The surface covered by this nanobody, on a putative gamma-glutamyl-gamma-aminobutyrate hydrolase from Ligilactobacillus ruminis, consists of a short strand and the helices and loops around it. It is largely hydrophobic, with charged residues scattered among the apolar ones. All structures and binding outcomes described here are computational predictions rather than measurements.

The target sequence is: MPKRDRQDIEIANYFLFAKKKPVLGICRGIQIINVACGGTLYQDLVKEGRFESHSGSRYPRNEGWHRIDFETQSRFADIFETSSIMVNSYHHQGIRVLGKGCEIKGKSEDGVPEAIEVMNHPFALAVQWHPEMMFDSEEQVKLLAAFVDAAKKF

The starting nanobody is: QVQLQESGGGSVQAGGSLTLSCAASGYTIIDYTTGWFRQAPGKENEGVAAIINSTGLTTYADSVKGRFTISRDNAKDTVYLRMNSLKPEDTAIYYCASLFVFSGIFVADLYWGQGTQVTVSS

Predicted starting complex, target first:
């Protein structure tokens, strides 16, 4: 819905840049944050980007089946205490052109950006998967805990 | 104007039960995540339980798992914390807080209640 997309982008810009509040983007949230920073999306990763399917509808939502590799010097690697994790995946869109001021910190095996950070910000992280659905995973809980810790300080 | 009002605190003997309420006004809770936090005298604020109001997904601190249940009633804009098998170490001021969530984006722009005292005696 184009009107909702524009409103979401405006709200994201407000909290990221005017208020500089801690932000965690999840699934659609990484896409909105990327566009808010001036980036673009593949509308279909398979058709437009020739990537593999990132939609694992046949897997249980709490099961990691999709590998993400992080930069070893990234905030994500520090949070997860590892540079590689298994995640769920339920998306057909993904980042095409990265937004200004963002850095890709994690990618899938086929090269799709799956984790970004908005730089020059106290805490602004976003991921393409659904860590909130992986409540049995000690690793996924660490990302949510890091956001809560950042929120307590503001 | 967003406001949160806690209620349901009080004194109870160990092993007892209490249910706390967090009533929201000035917004509909469905677009928010609500959490319960507590602060005992001389201790840091700690998270107890949280619920994503749109989905009903819940999380709990290890110290309360199996004893506490968080729930919500979106029609009444109220979040509840049912506390069973209470222990003296659960004695604290309990606060509810809400944070804005939109389109998969969690923002640390928190709204806090005034707090309600829970006292558990031996």
């Amino acid at each position: 819905m184009p009107k909702r997309d524009r409103q979401d982008i405006e709200i994201a810009n407000y909290f990221l840049f005017a208020k500089k509040k801690p932000v965690l983007g999840i699934c659609r949230g990484i896409q909105i944050i990327n566009v808010a920073c001036g980036g673009t999306l593949y509308q279909d990763l398979v058709k437009e980007g020739r990537f593999e399917s990132h939609s694992g509808s046949r897997y249980p939502r709490n099961e990691g089946w999709h590998r993400i590799d992080f930069e070893t010097q990234s905030r994500f690697a520090d949070i997860f205490e590892t540079s590689s994790i298994m995640v769920n995946s339920y998306h057909h869109q993904g980042i095409r052109v990265l937004g200004k001021g963002c850095e890709i910190k994690g990618k899938s095996e086929d090269g799709v950006p799956e984790a970004i950070e908005v730089m020059n910000h106290p805490f602004a992280l976003a991921v393409q998967w659904h860590p909130e659905m992986m409540f049995d995973s000690e690793e996924q809980v660490k990302l949510l805990a890091a956001f809560v810790d950042a929120a307590k300080k503001f | 104007q967003v406001q949160l009002q806690e209620s349901g605190g009080g004194s109870v003997q160990a092993g007892g039960s209490l249910t706390l309420s967090c009533a929201a006004s000035g917004y509909t809770i469905i677009d928010y995540t609500t959490g319960w936090f507590r602060q005992a005298p001389g201790k840091e604020n700690e998270g107890v339980a949280a619920i994503i109001n749109s989905t009903g997904l819940t999380t709990y601190a290890d110290s309360v798992k199996g004893r506490f249940t968080i729930s919500r009633d979106n029609a009444k804009d109220t979040v509840y914390l049912r506390m069973n098998s209470l222990k003296p170490e659960d004695t604290a001021i309990y606060y509810c807080a809400s944070l804005f969530v939109f389109s998969g984006i969690f923002v640390a722009d928190l709204y806090w209640g005034q707090g309600t005292q829970v006292t558990v005696s031996s």

Residues are numbered sequentially along each chain, not by an antibody scheme. In the starting model, CDR3 runs beside the target strand, with Gly104, Phe106 and Ala108 forming main-chain hydrogen bonds to the target's Ile26, Leu24 and Pro22, respectively. Each mutant is made from, and compared with, the best design so far, termed the working design.

The G104A mutant is predicted to be a worse binder of the target than the working design. Gly104 pairs with the backbone of target Ile26, whereas the alanine version cannot be placed reliably. So close an approach may leave no room for a methyl group, and the glycine stays.

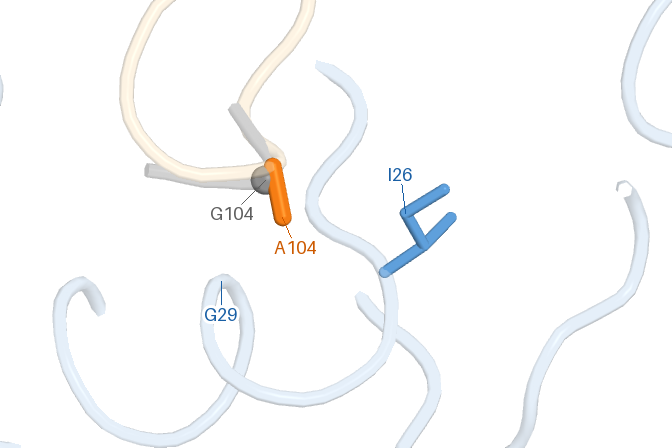
G104A is shown beside target Ile26 and Gly29, with the old side chain in gray, the new one in orange and target residues in blue. These views use one predicted model apiece and draw its polar contacts as dashes; the description keeps to bonds found in a majority of the models.

Versus the working design, the T58W mutant is expected to bind about equally well. Thr58, in CDR2, has no persistent contact, and the tryptophan only grazes target Val141, while binder Leu110 loses its contact with target Ala151. The large ring seems to bury little surface, and the swap is not adopted.

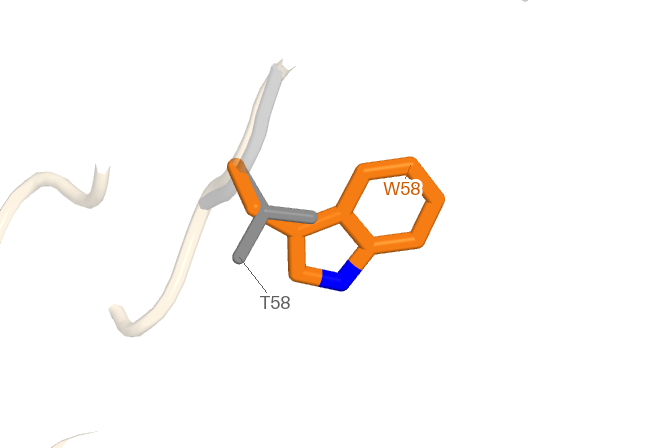
T58W is shown with the old binder superposed on the new pose and no target residue near enough to draw.

F106S with V107M gives a worse predicted binder. In CDR3, Phe106 rests against target Ile26 and Phe147, and Val107 against target Phe15 and Lys21; the mutant has no dependable pose. Putting a small polar serine in a hydrophobic site is a plausible cause, although the methionine may also contribute. Neither is retained.

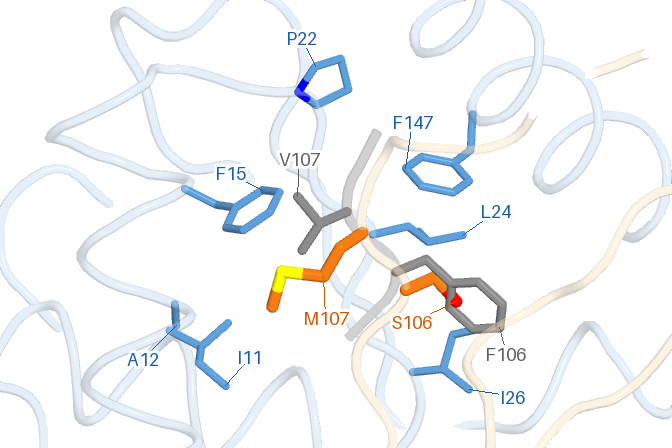
F106S and V107M are shown with target residues including Phe15, Leu24, Ile26 and Phe147.

Against the target, F106W leaves predicted binding essentially unchanged. Tryptophan preserves the backbone bond to target Leu24 and the contacts with Ile26 and Phe147, and adds packing against Leu24 and Leu144, while binder Leu57 loses its hold on target Glu132. The site appears to accept a larger aromatic ring without rewarding it, so Phe106 remains.

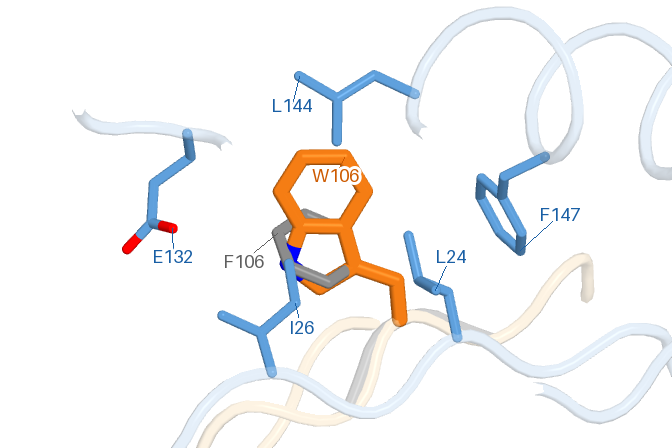
F106W is shown among target Leu24, Ile26, Glu132, Leu144 and Phe147.

For the mutant carrying T58W and A108G, computed association is favored over that of the working design. Where Thr58 had no partner, Trp58 now lies against target Phe135. Gly108 keeps the backbone bond to target Pro22 but gives up the alanine's packing against Pro22, Phe147 and Ala151. Elsewhere, framework Asn45 gains a backbone hydrogen bond to target Lys152, and binder Leu57 shifts from target Glu132 to Met133. Binder Asp109 leaves target Phe15, and binder Asp62 approaches the like-charged target Glu138.

Since T58W alone was neutral, the gain seems to require the glycine, acting either by itself or with the tryptophan, perhaps by letting the nanobody settle differently. Both swaps enter the working design.

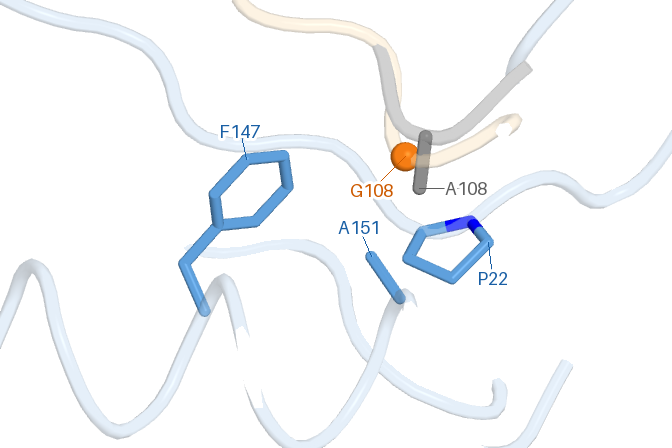
A108G is shown beside target Pro22, Phe147 and Ala151.

The T33S mutant is modelled as a better binder than the working design. Neither threonine nor serine at this CDR1 position makes a lasting contact with the target, so the contacts do not explain the gain. Ser33 is carried forward with Trp58 and Gly108.

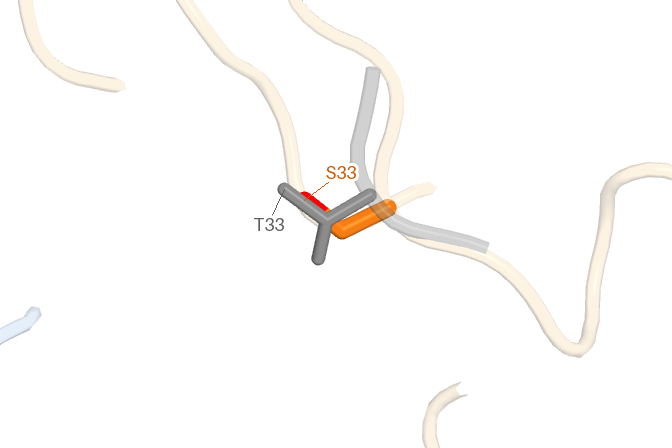
T33S is shown with no target residue close enough to draw.

Compared with the working design, the L99Y mutant is predicted to be much the weaker binder. Leu99, at the start of CDR3, contacts target Phe147; tyrosine keeps this contact and also reaches Val148. However, target Lys152 loses both a hydrogen bond from binder Asn45 and packing from binder Leu110. The longer side chain may displace this edge of the interface, and it is rejected.

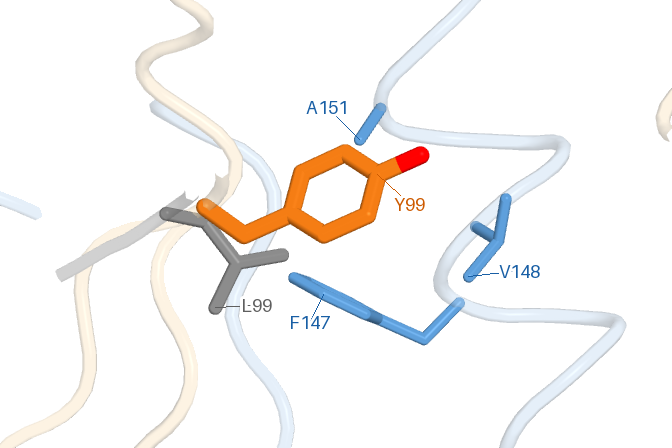
L99Y is shown against target Phe147, Val148 and Ala151.

L57F with G108L yields a far worse binder in the model. Leu57, in CDR2, only brushes target Glu132 and Met133, and Gly108 is bonded to the backbone of target Pro22. With both enlarged, no credible complex emerges. Crowding is a reasonable inference, though this pair cannot show which swap is responsible, and both are dropped.

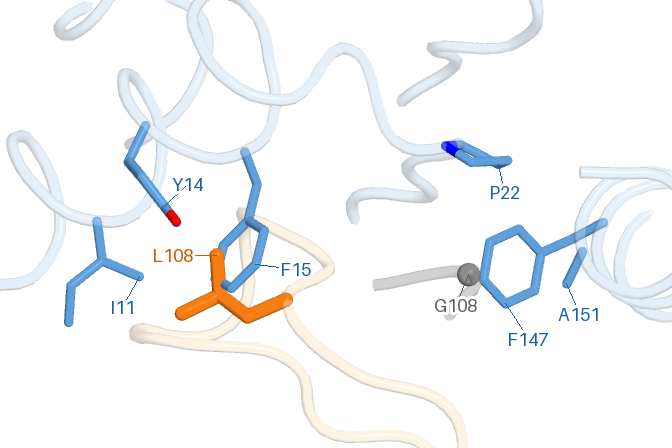
G108L is shown with the mutant laid onto the earlier pose, near target Phe15, Pro22, Phe147 and Ala151.

Against the target, F102T makes for a worse predicted binder. Phe102, in CDR3, spans Asp8, Ile11 and Ala12 on a target helix, whereas threonine reaches only Ile11. Binder Phe100 also parts from target Phe15, and binder Ile105 from target Gly29 and Ile33. The ring probably both covers the helix and steadies its neighbors, and it is kept.

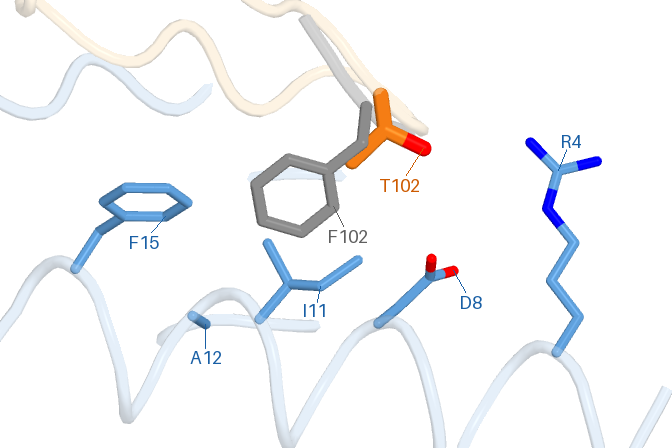
F102T is shown with target Arg4, Asp8, Ile11, Ala12 and Phe15.

For the nanobody carrying L99G, predicted association is strongly disfavored relative to the working design. Glycine forfeits the leucine's contact with target Phe147. Target Lys152 again loses a hydrogen bond from binder Asn45 and packing from Leu110, and binder Val107 separates from target Lys21. Together with L99Y, this suggests that a medium-sized hydrophobic side chain sets the local spacing. Leu99 stays.

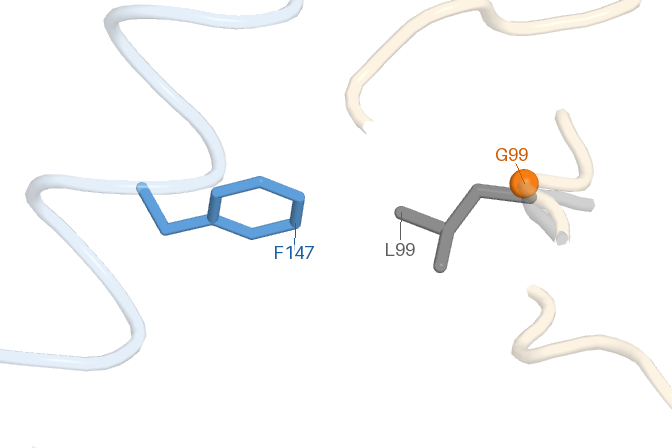
L99G is shown next to target Phe147.

The mutant combining F106Y and G108D is computed to be a far worse binder than the working design. Phe106 and Gly108 bond to the backbone of target Leu24 and Pro22, but their replacements give no trustworthy pose. A hydroxyl and a carboxylate could each be costly to bury near target Phe147. Their effects cannot be separated, and neither is kept.

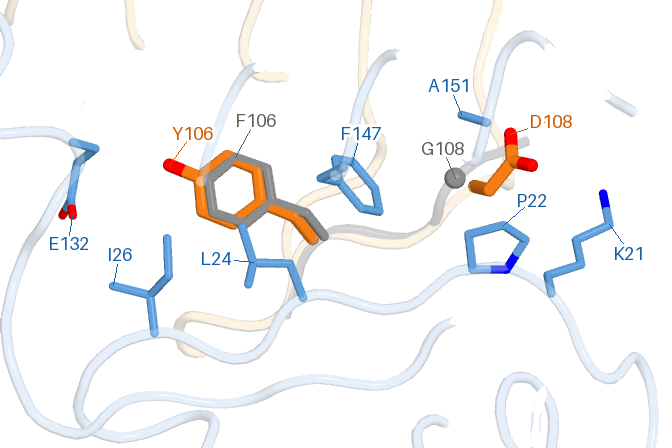
F106Y and G108D are shown with target residues including Pro22, Leu24, Ile26 and Phe147.

Versus the working design, the mutant with F106L and G108S is expected to bind far more weakly. The former packing against target Ile26 and Phe147, and the backbone bonds to Leu24 and Pro22, give way to an uncertain placement. Leucine may underfill the aromatic site, serine may crowd the backbone pairing, or both. The working design is unchanged.

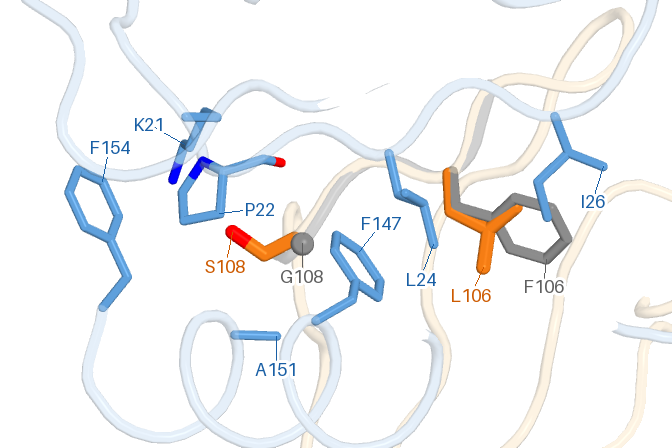
F106L and G108S are shown with target residues including Pro22, Leu24, Phe147 and Ala151.

I105R produces a far worse predicted binder. Ile105, in CDR3, nestles against target Gly29, Ile32 and Ile33, and with arginine the model finds no convincing arrangement. These apolar residues offer nothing to compensate a buried charge, which likely explains the loss. The isoleucine is retained.

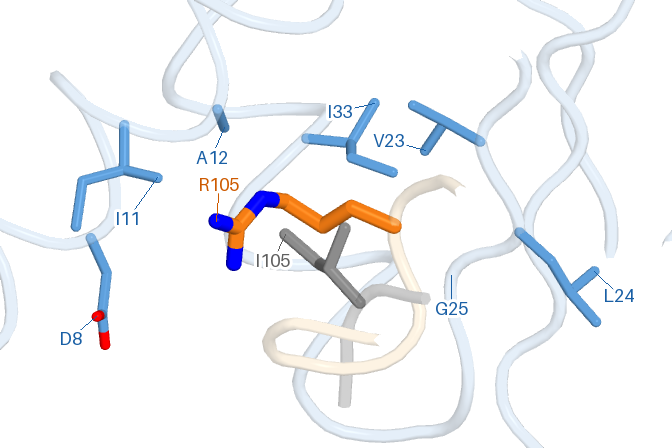
I105R is shown with the mutant superposed on the earlier pose, near target Ile11, Val23, Leu24, Gly25 and Ile33.

Against the target, G104T with D109Y makes for a far worse modelled binder. Gly104 pairs with target Ile26, and Asp109, also in CDR3, forms a salt bridge with target Lys21; the mutant cannot be positioned with any certainty. Threonine may obstruct the strand, as alanine seemed to, and tyrosine lacks the charge for the bridge. Either could be responsible, and both are discarded.

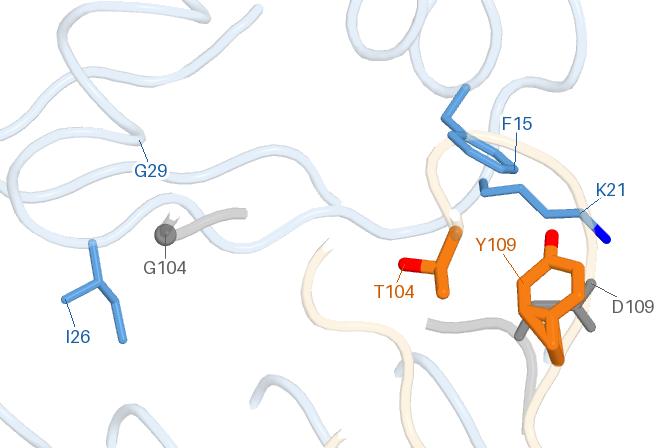
G104T and D109Y are shown with the mutant laid onto the earlier pose, beside target Phe15, Lys21, Ile26 and Gly29.

For the mutant carrying G108L alone, computed association is heavily disfavored relative to the working design. Glycine bonds to the backbone of target Pro22, whereas leucine leaves no well-defined complex, presumably because it cannot fit among target Pro22, Phe147 and Ala151. This swap would suffice to explain the earlier loss alongside L57F, whose own effect remains unknown. Gly108 stays.

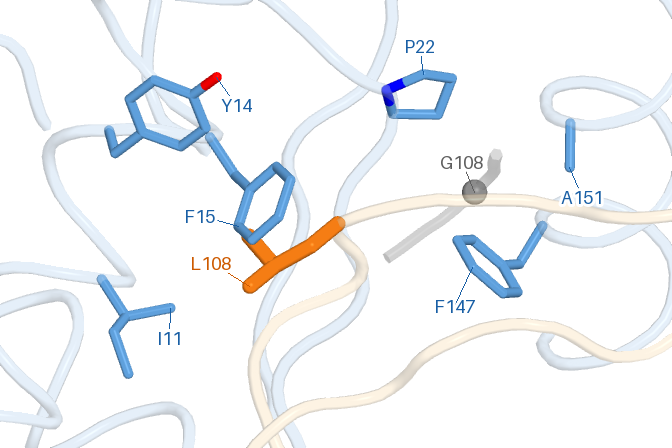
G108L is shown with the mutant superposed on the earlier pose, among target Ile11, Tyr14, Phe15, Pro22, Phe147 and Ala151.

The best design overall carries T33S, T58W and A108G. It is predicted to bind far better than the starting nanobody, although its interface is modelled with only moderate confidence.

Its sequence is: QVQLQESGGGSVQAGGSLTLSCAASGYTIIDYSTGWFRQAPGKENEGVAAIINSTGLWTYADSVKGRFTISRDNAKDTVYLRMNSLKPEDTAIYYCASLFVFSGIFVGDLYWGQGTQVTVSS

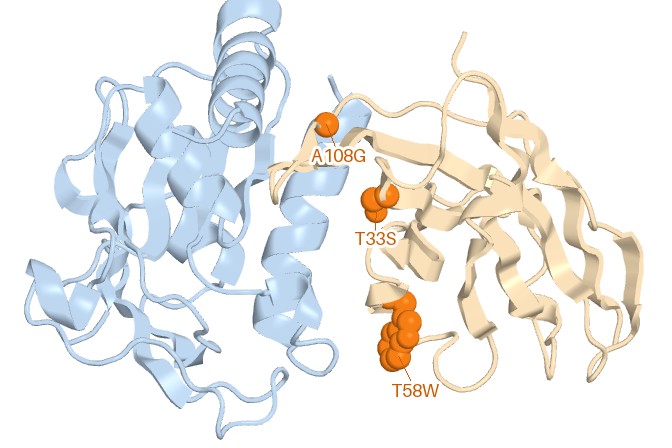
The final complex is shown with the target in pale blue, the binder in pale orange and the side chains that differ from the start as orange spheres.

The predictions favor a binder whose CDR3 pairs with the target backbone at Pro22, Leu24 and Ile26, with glycine at binder positions 104 and 108. Hydrophobic side chains fill the surrounding sites: leucine at 99 against target Phe147, phenylalanine at 102 across target Ile11 and Ala12, isoleucine at 105 against target Ile32 and Ile33, and phenylalanine or tryptophan at 106. Binder Phe100 and Val107 cover target Phe15, and polar links join binder Ser103 to target Asp8 and Arg28, Asp109 to Lys21, and Asn45 to Lys152, although none of these binder positions is tested alone. Outside CDR3, Ser33 is favored for no evident reason, and Trp58 is part of a gain only when accompanied by Gly108.

The predictions argue against adding bulk at either glycine, placing arginine at 105, shrinking Phe102, or making Leu99 much larger or smaller. Polar or smaller residues at 106 and polar ones at 108 also look unfavorable, but that evidence comes only from paired swaps.